Student: An aspartate sits among the leucines and alanines of a helix on our target, a DUF1844 domain-containing protein from an Armatimonadota bacterium. What does that surface want from a nanobody?

The target sequence is: MDRTEQGPLQVHDVIALMLDQMAGIAWQKLGLHPDPITGTTHADLAQAKVAIDLCAHLAGLIHPRLDPADQRQIDNLLNDLRANYMQRT

The starting nanobody is: QVQLVETGGGLVQAGGSLRLSCAASGRSISDYGMAWFRQAPGTEREFVALITQSGIRLYADSVKGRFVISRDNDKNMAYLQMNSLKSEDTAIYYCGAIDPDNLFGFNSPSAYDYWGQGTQVTVSS

Backbone model:
């Protein structure tokens, strides 16, 4: 089906959504959000690090294409994730 | 269940600005992505902007650089700041809430679980 009024899906939009999903997982593995399967919080810092490292990589792919306000927001997200990781190690 | 109510629509001159608000009740919007769509007469409802739970923002090309979506989870509100308005921005604007599991369908109205009633924006030349 043709979606002509809005144009085709853009890869960098998908990457941005992948970043959002992985950030959610990072918070869960830091023990700051409930695990979606158990409903309770549980920290697993090894997995949190994997998630945060991927967030940083995905952010790097989209960052140059964002306006300064969105760049700052993503920088703040990464800084918050990293700070919480460091605080627990 | 989430109820959404849009406010802030109205008549504005081209080049002007308008701020739409979306008030949510029933559940916290912190669990959802929040979006704005719009529909002009004789057209399909089209994607305008999305803000995810992590604050990632996506925009339709036609509004990029002119519109800013935001959210305030503490107040259970989403917003759309519309600047440099053009006559082609005239439409009914709808607020929608999308489950994060459906986010990759963000530009399709069928991916959204909840909608407001809409608010009319009319841009005069």
């Amino acid at each position: 089906m043709d979606r002509t009024e809005q144009g085709p899906l853009q890869v960098h939009d998908v990457i941005a959504l992948m970043l959002d999903q992985m950030a959610g997982i990072a918070w869960q593995k830091l023990g700051l959000h409930p695990d979606p399967i158990t409903g309770t919080t549980h920290a697993d810092l090894a997995q949190a690090k994997v998630a945060i490292d991927l967030c940083a990589h995905l952010a790097g792919l989209i960052h140059p294409r964002l306006d300064p306000a969105d760049q700052r927001q993503i920088d703040n997200l990464l800084n918050d994730l990293r700070a919480n990781y460091m605080q627990r190690t | 269940q989430v109820q959404l109510v849009e406010t802030g629509g109205g008549l504005v001159q081209a080049g002007g600005s308008l701020r739409l608000s979306c008030a949510a009740s029933g559940r916290s919007i912190s669990d959802y992505g929040m979006a704005w769509f719009r529909q002009a007469p004789g057209t399909e409802r089209e994607f305008v902007a999305l803000i995810t739970q992590s604050g990632i923002r996506l925009y339709a090309d036609s509004v990029k650089g002119r519109f800013v979506i935001s959210r305030d989870n503490d107040k259970n509100m989403a917003y759309l700041q519309m600047n440099s308005l053009k006559s082609e921005d005239t439409a009914i604007y709808y607020c929608g809430a999308i489950d994060p599991d459906n986010l990759f369908g963000f530009n399709s109205p069928s991916a959204y679980d909840y909608w407001g009633q809409g608010t009319q924006v009319t841009v005069s030349s």

Tutor: That aspartate is target D20, facing the binder's CDR2 loop, while CDR3 lies near target L17. Numbering is sequential along each chain and follows no antibody scheme. Every structure and every effect on binding here is a computed judgment, with nothing measured.

Student: The first trial is N107W in CDR3, where the asparagine has a backbone hydrogen bond with target R3. Would this replacement mature affinity?

Tutor: No, predicted affinity stays about flat, so the start remains the incumbent, our best design so far. The tryptophan loses that bond and only grazes target Q6, while binder F104 gains contact with target Q21.

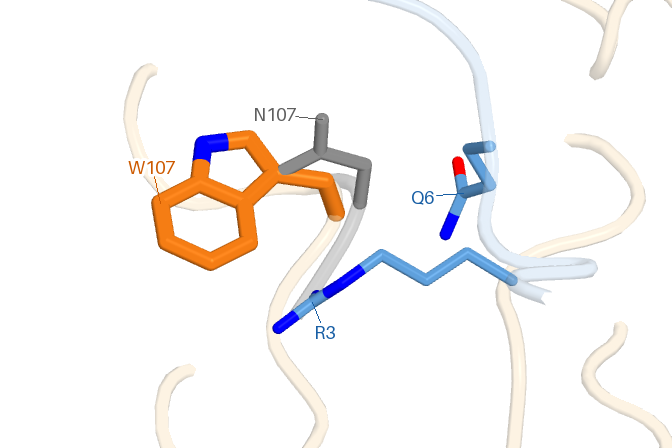
N107W beside target R3 and Q6, with the old side chain gray, the new one orange and target residues blue. The close-ups each come from a single predicted structure, whose polar contacts are dashed; the description keeps to bonds found in a majority of the models.

Student: In CDR2, L58 rests against target D13 and L17. Is L58N a gain, a loss or neutral?

Tutor: A large predicted loss, with no reliable pose to inspect. A polar amide is probably a poor substitute for leucine against target L17.

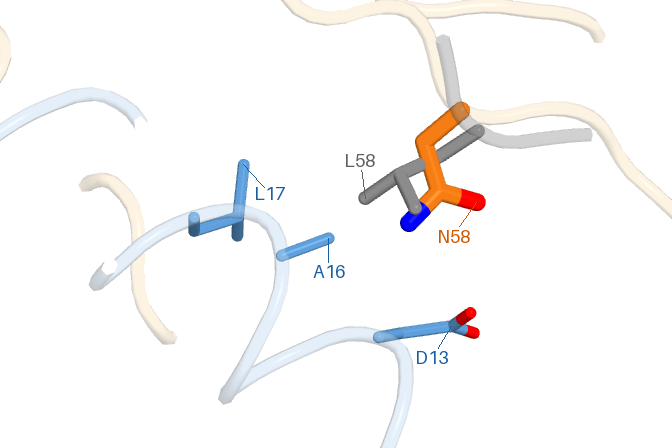
L58N with target D13, A16 and L17.

Student: Would you expect F104I to help engagement? That CDR3 ring covers target V14, L17 and M18.

Tutor: No, it is expected to hinder it. Isoleucine keeps only V14, apparently lacking the reach to span this hydrophobic patch.

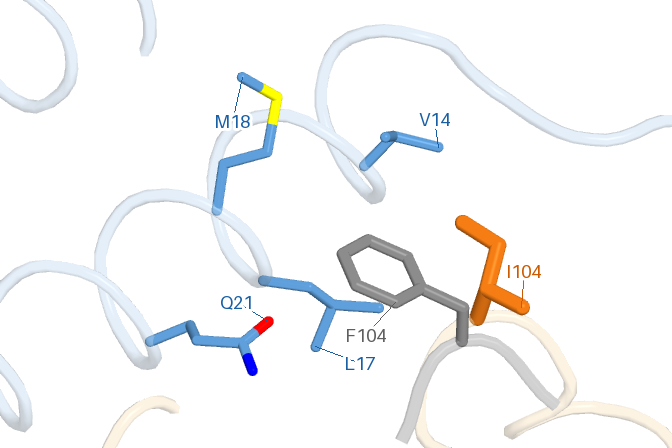
F104I with target V14, L17, M18 and Q21.

Student: CDR2's R57 forms a salt bridge with target D70 and a hydrogen bond to target Q73. Does R57G mature affinity?

Tutor: No, it erodes predicted affinity. Glycine holds no lasting contact, and the pose moves. Losing the charge pair and loosening the loop may both contribute.

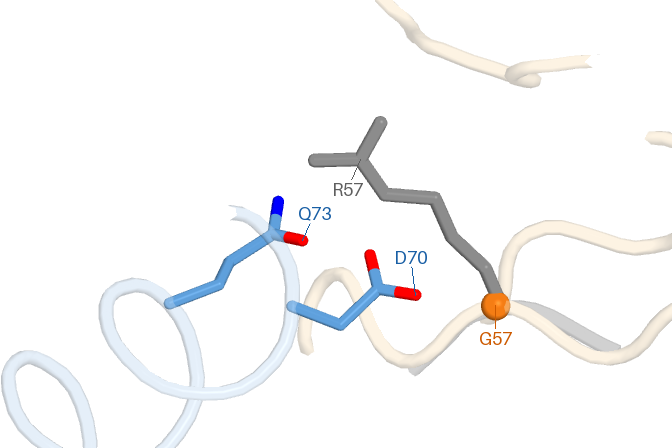
R57G with target D70 and Q73.

Student: L103 in CDR3 just brushes target L17, D20 and Q21. How would you label L103I?

Tutor: Neutral in the predictions, so it is not kept. Isoleucine settles against L17 and Q21, and binder F104 also reaches Q21, but binder P100 loses its backbone hydrogen bond to that residue. These changes may cancel.

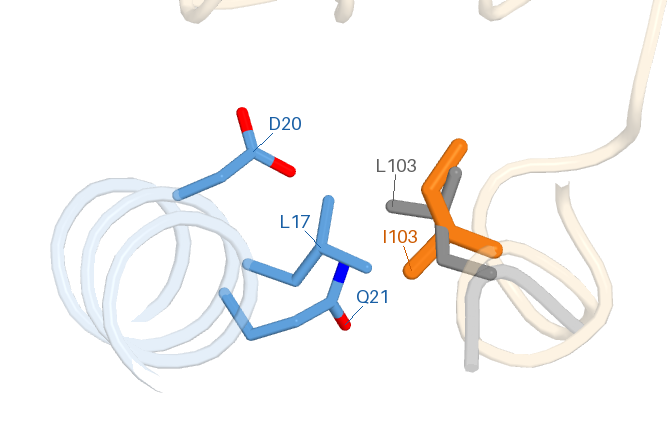
L103I with target L17, D20 and Q21.

Student: Back at binder N107, with its backbone bond to target R3, would N107G help?

Tutor: No, modelled engagement weakens. Glycine finds no stable contact. Tryptophan gives up the same bond without penalty, so extra loop flexibility may be the cause.

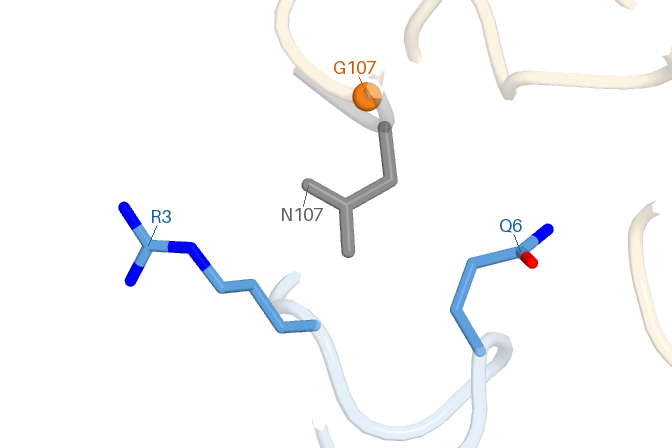
N107G with target R3 and Q6.

Student: CDR2's S54 lies against target D20, hydrogen bonding through both backbone and side chain. Is S54T affinity-maturing?

Tutor: No, computed affinity is about level, and the incumbent stands. Threonine keeps both bonds and adds contact with target A23, while binder F104 meets target Q21. The retained hydroxyl seems to do much the same job.

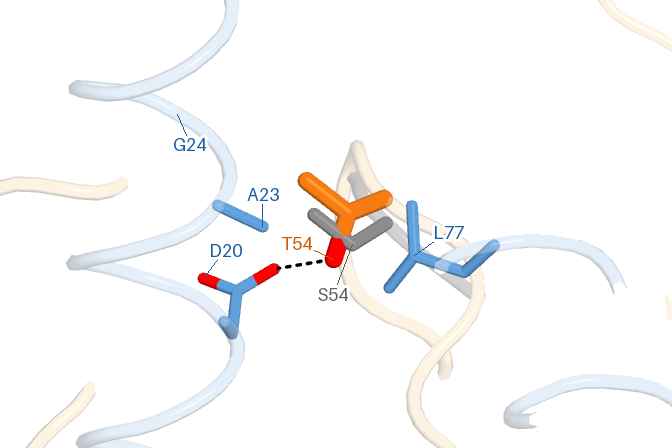
S54T with target D20, A23, G24 and L77.

Student: Gain, loss or neutral for L103Y, replacing the binder leucine that skims target L17, D20 and Q21?

Tutor: A predicted loss. Tyrosine leans on L17, and binder F106 picks up target D13. These contacts do not explain the decline.

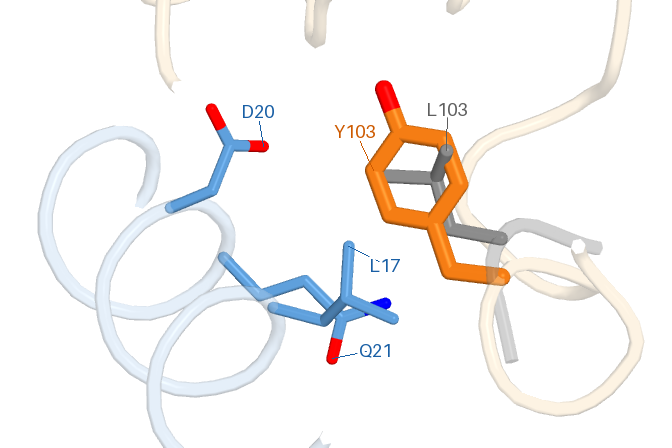
L103Y with target L17, D20 and Q21.

Student: T52 in CDR2 touches target D20 and hydrogen bonds to it. Should T52R help the binder engage?

Tutor: No, it is predicted to hinder engagement severely, and no dependable pose emerges. Arginine can pair with aspartate, but it is probably too long for the space threonine occupies.

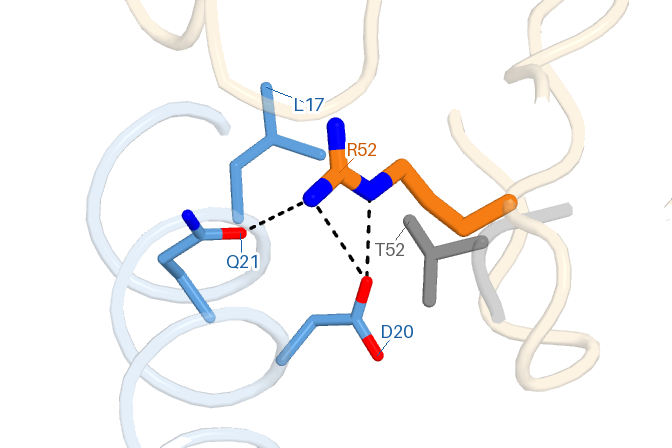
T52R with target L17, D20 and Q21.

Student: G55 in CDR2 hardly reaches target Q73. Would G55F count as maturing?

Tutor: Yes, predicted affinity improves, and this becomes the incumbent. The ring lies against Q73, probably burying surface that glycine, with no side chain, leaves open.

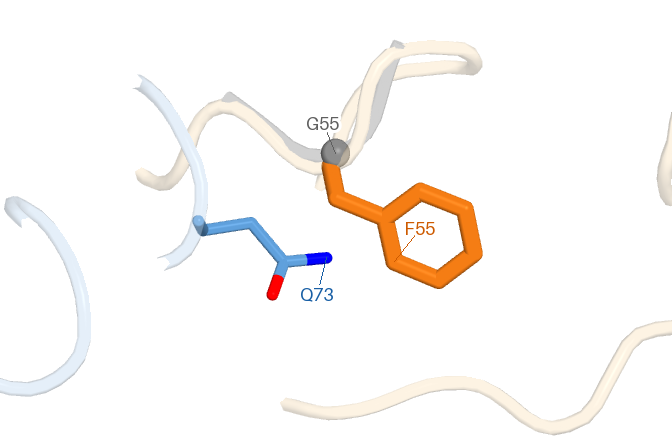
G55F with target Q73.

Student: With G55F in place, binder N107 only grazes target E5. What label does N107W get now?

Tutor: A predicted gain, so it joins G55F in the incumbent. Both the tryptophan and binder F106 now contact target L9, suggesting a small hydrophobic cluster. The same replacement is neutral in the starting design, so its value appears to depend on the rest of the binder.

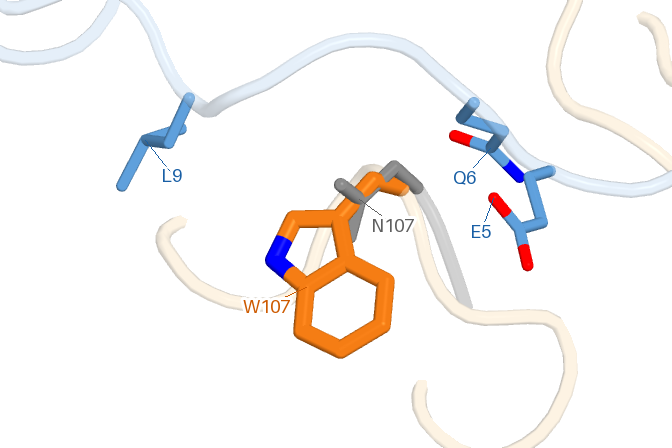
N107W with target E5, Q6 and L9.

Student: CDR2's I56 nestles among target A16, L19, D20 and I74. Would I56V help?

Tutor: No, expected binding falls sharply. Valine retains A16 and D20 but loses L19 and I74. Being one carbon smaller, it probably leaves a hydrophobic recess partly empty.

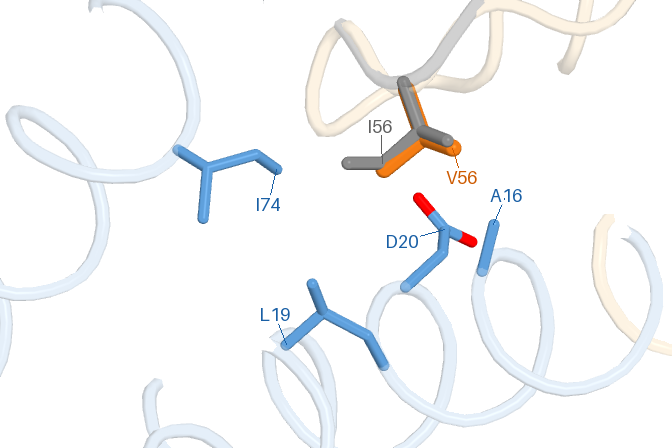
I56V with target A16, L19, D20 and I74.

Student: Binder F104 now spans target V14, L17, M18 and Q21. Does F104I mature affinity in this incumbent?

Tutor: No, it greatly erodes predicted affinity. Again only V14 remains in contact. Both backgrounds suggest that this patch needs the breadth of the ring.

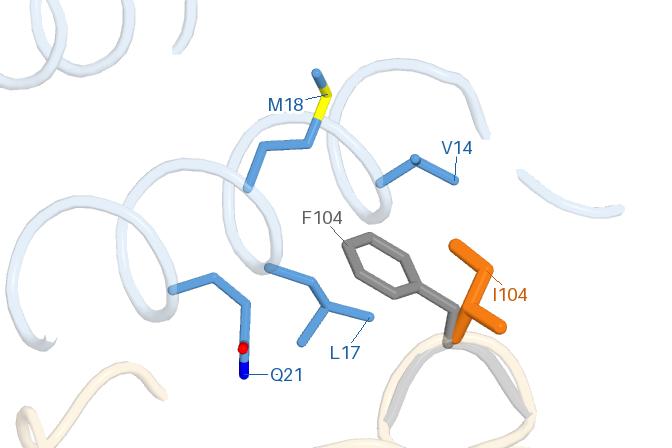
F104I with target V14, L17, M18 and Q21.

Student: Binder F55 rests on target Q73. How do you label F55W?

Tutor: A computed loss. Tryptophan also rests on Q73, so the contacts leave this unexplained, though the larger ring may fit less comfortably.

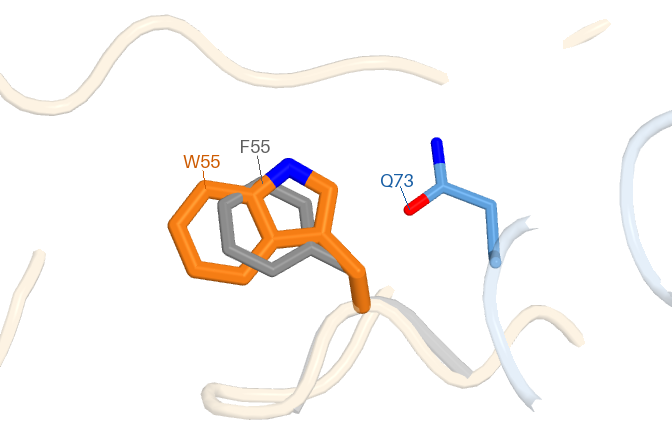
F55W with target Q73.

Student: Would L58H aid engagement, at the binder leucine lying against target D13 and L17?

Tutor: No, predicted engagement suffers badly, and no trustworthy pose is found. Histidine and asparagine differ in shape but are both more polar than leucine, which suggests a need for a nonpolar side chain here.

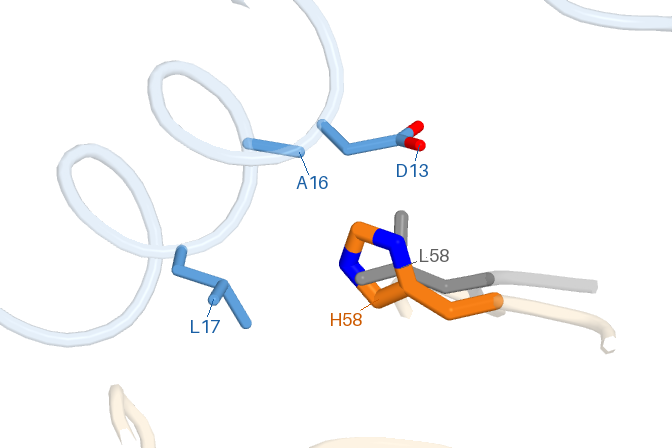
L58H with target D13, A16 and L17.

Student: Is I56M a maturing replacement for the binder isoleucine touching target A16, L19, D20 and I74?

Tutor: No, modelled affinity drops. Methionine reaches the same residues, so reach alone cannot account for it. Taken with valine, this suggests that isoleucine's length and its stiffer, branched shape both matter.

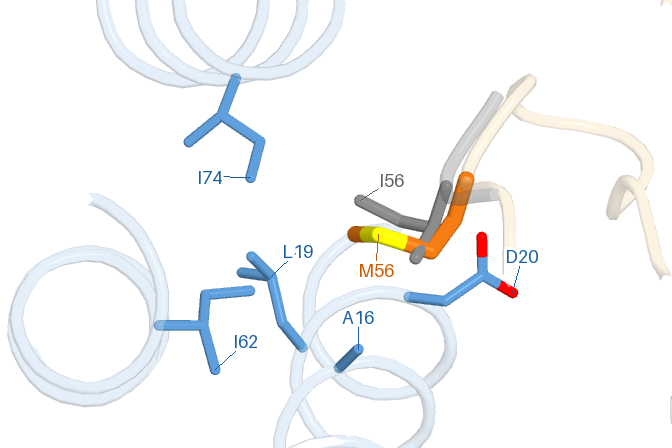
I56M with target A16, L19, D20, I62 and I74.

Student: F106 in CDR3 contacts target L9 and L17. Is F106E a gain, a loss or neutral?

Tutor: A predicted loss. Glutamate keeps L17 but lets go of L9, and binder I56 loses target I74. A charged group is probably unwelcome between two leucines.

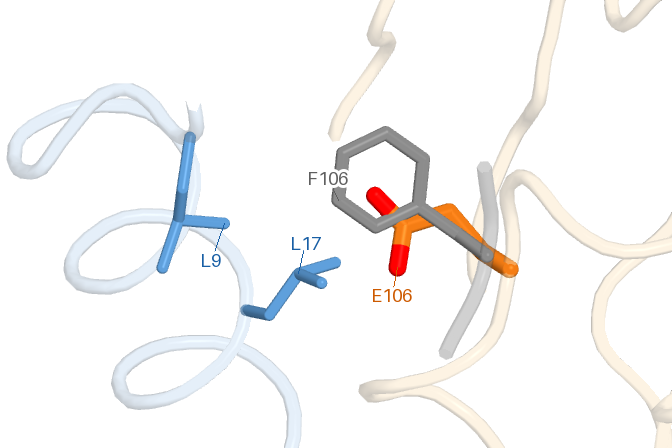
F106E with target L9 and L17.

Student: Would you expect S54Q to help? The binder's serine still sits against target D20, with backbone and side-chain hydrogen bonds.

Tutor: Yes, it is predicted to help, and it enters the incumbent. Glutamine gives up the side-chain bond to D20 but keeps the backbone bond and the packing, touches target A23, and hydrogen bonds to target W27. Threonine reaches A23 without benefit, albeit in the starting design, so the bond to W27 is the likelier cause.

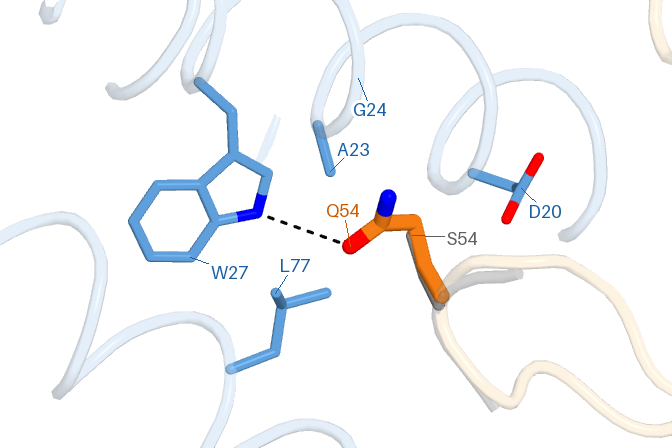
S54Q with target D20, A23, G24, W27 and L77.

Student: Which design comes out best overall?

Tutor: The one carrying S54Q, G55F and N107W. Its predicted binding is far better than the start's, and its interface is modelled with confidence.

Its sequence is: QVQLVETGGGLVQAGGSLRLSCAASGRSISDYGMAWFRQAPGTEREFVALITQQFIRLYADSVKGRFVISRDNDKNMAYLQMNSLKSEDTAIYYCGAIDPDNLFGFWSPSAYDYWGQGTQVTVSS

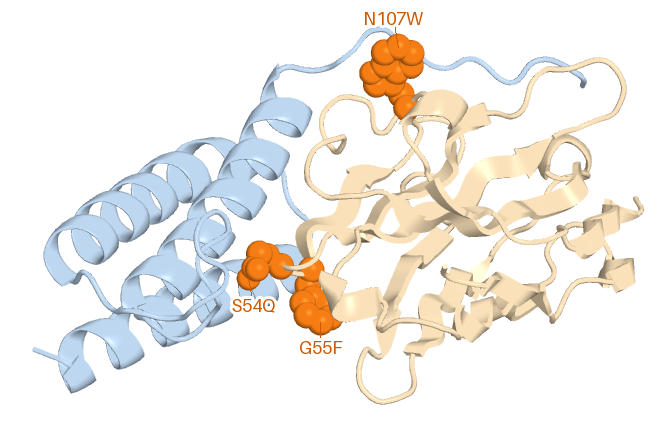
The whole final complex, with the target pale blue, the binder pale orange and the side chains of S54Q, G55F and N107W as orange spheres.

Student: So what does this target want from a binder?

Tutor: The predictions favor close-fitting nonpolar side chains around a few polar links. In CDR2, that means isoleucine at 56 reaching target L19 and I74, leucine at 58 against target L17, and phenylalanine at 55 on target Q73. The polar links come from a compact threonine at 52 for target D20, glutamine at 54 bridging target D20 and W27, and arginine at 57 for target D70.

In CDR3, they favor aromatic rings: phenylalanine at 104 across target V14, L17 and M18, with phenylalanine at 106 and tryptophan at 107 gathered on target L9. The tryptophan's advantage appears only with binder F55 present.

They argue against polar or charged replacements at binder positions 58 and 106, a shorter or more flexible chain at 56, a smaller one at 104, and glycine at 57 or 107. Extra bulk needs the right place too: arginine at 52, tryptophan at 55 and tyrosine at 103 all lower predicted binding.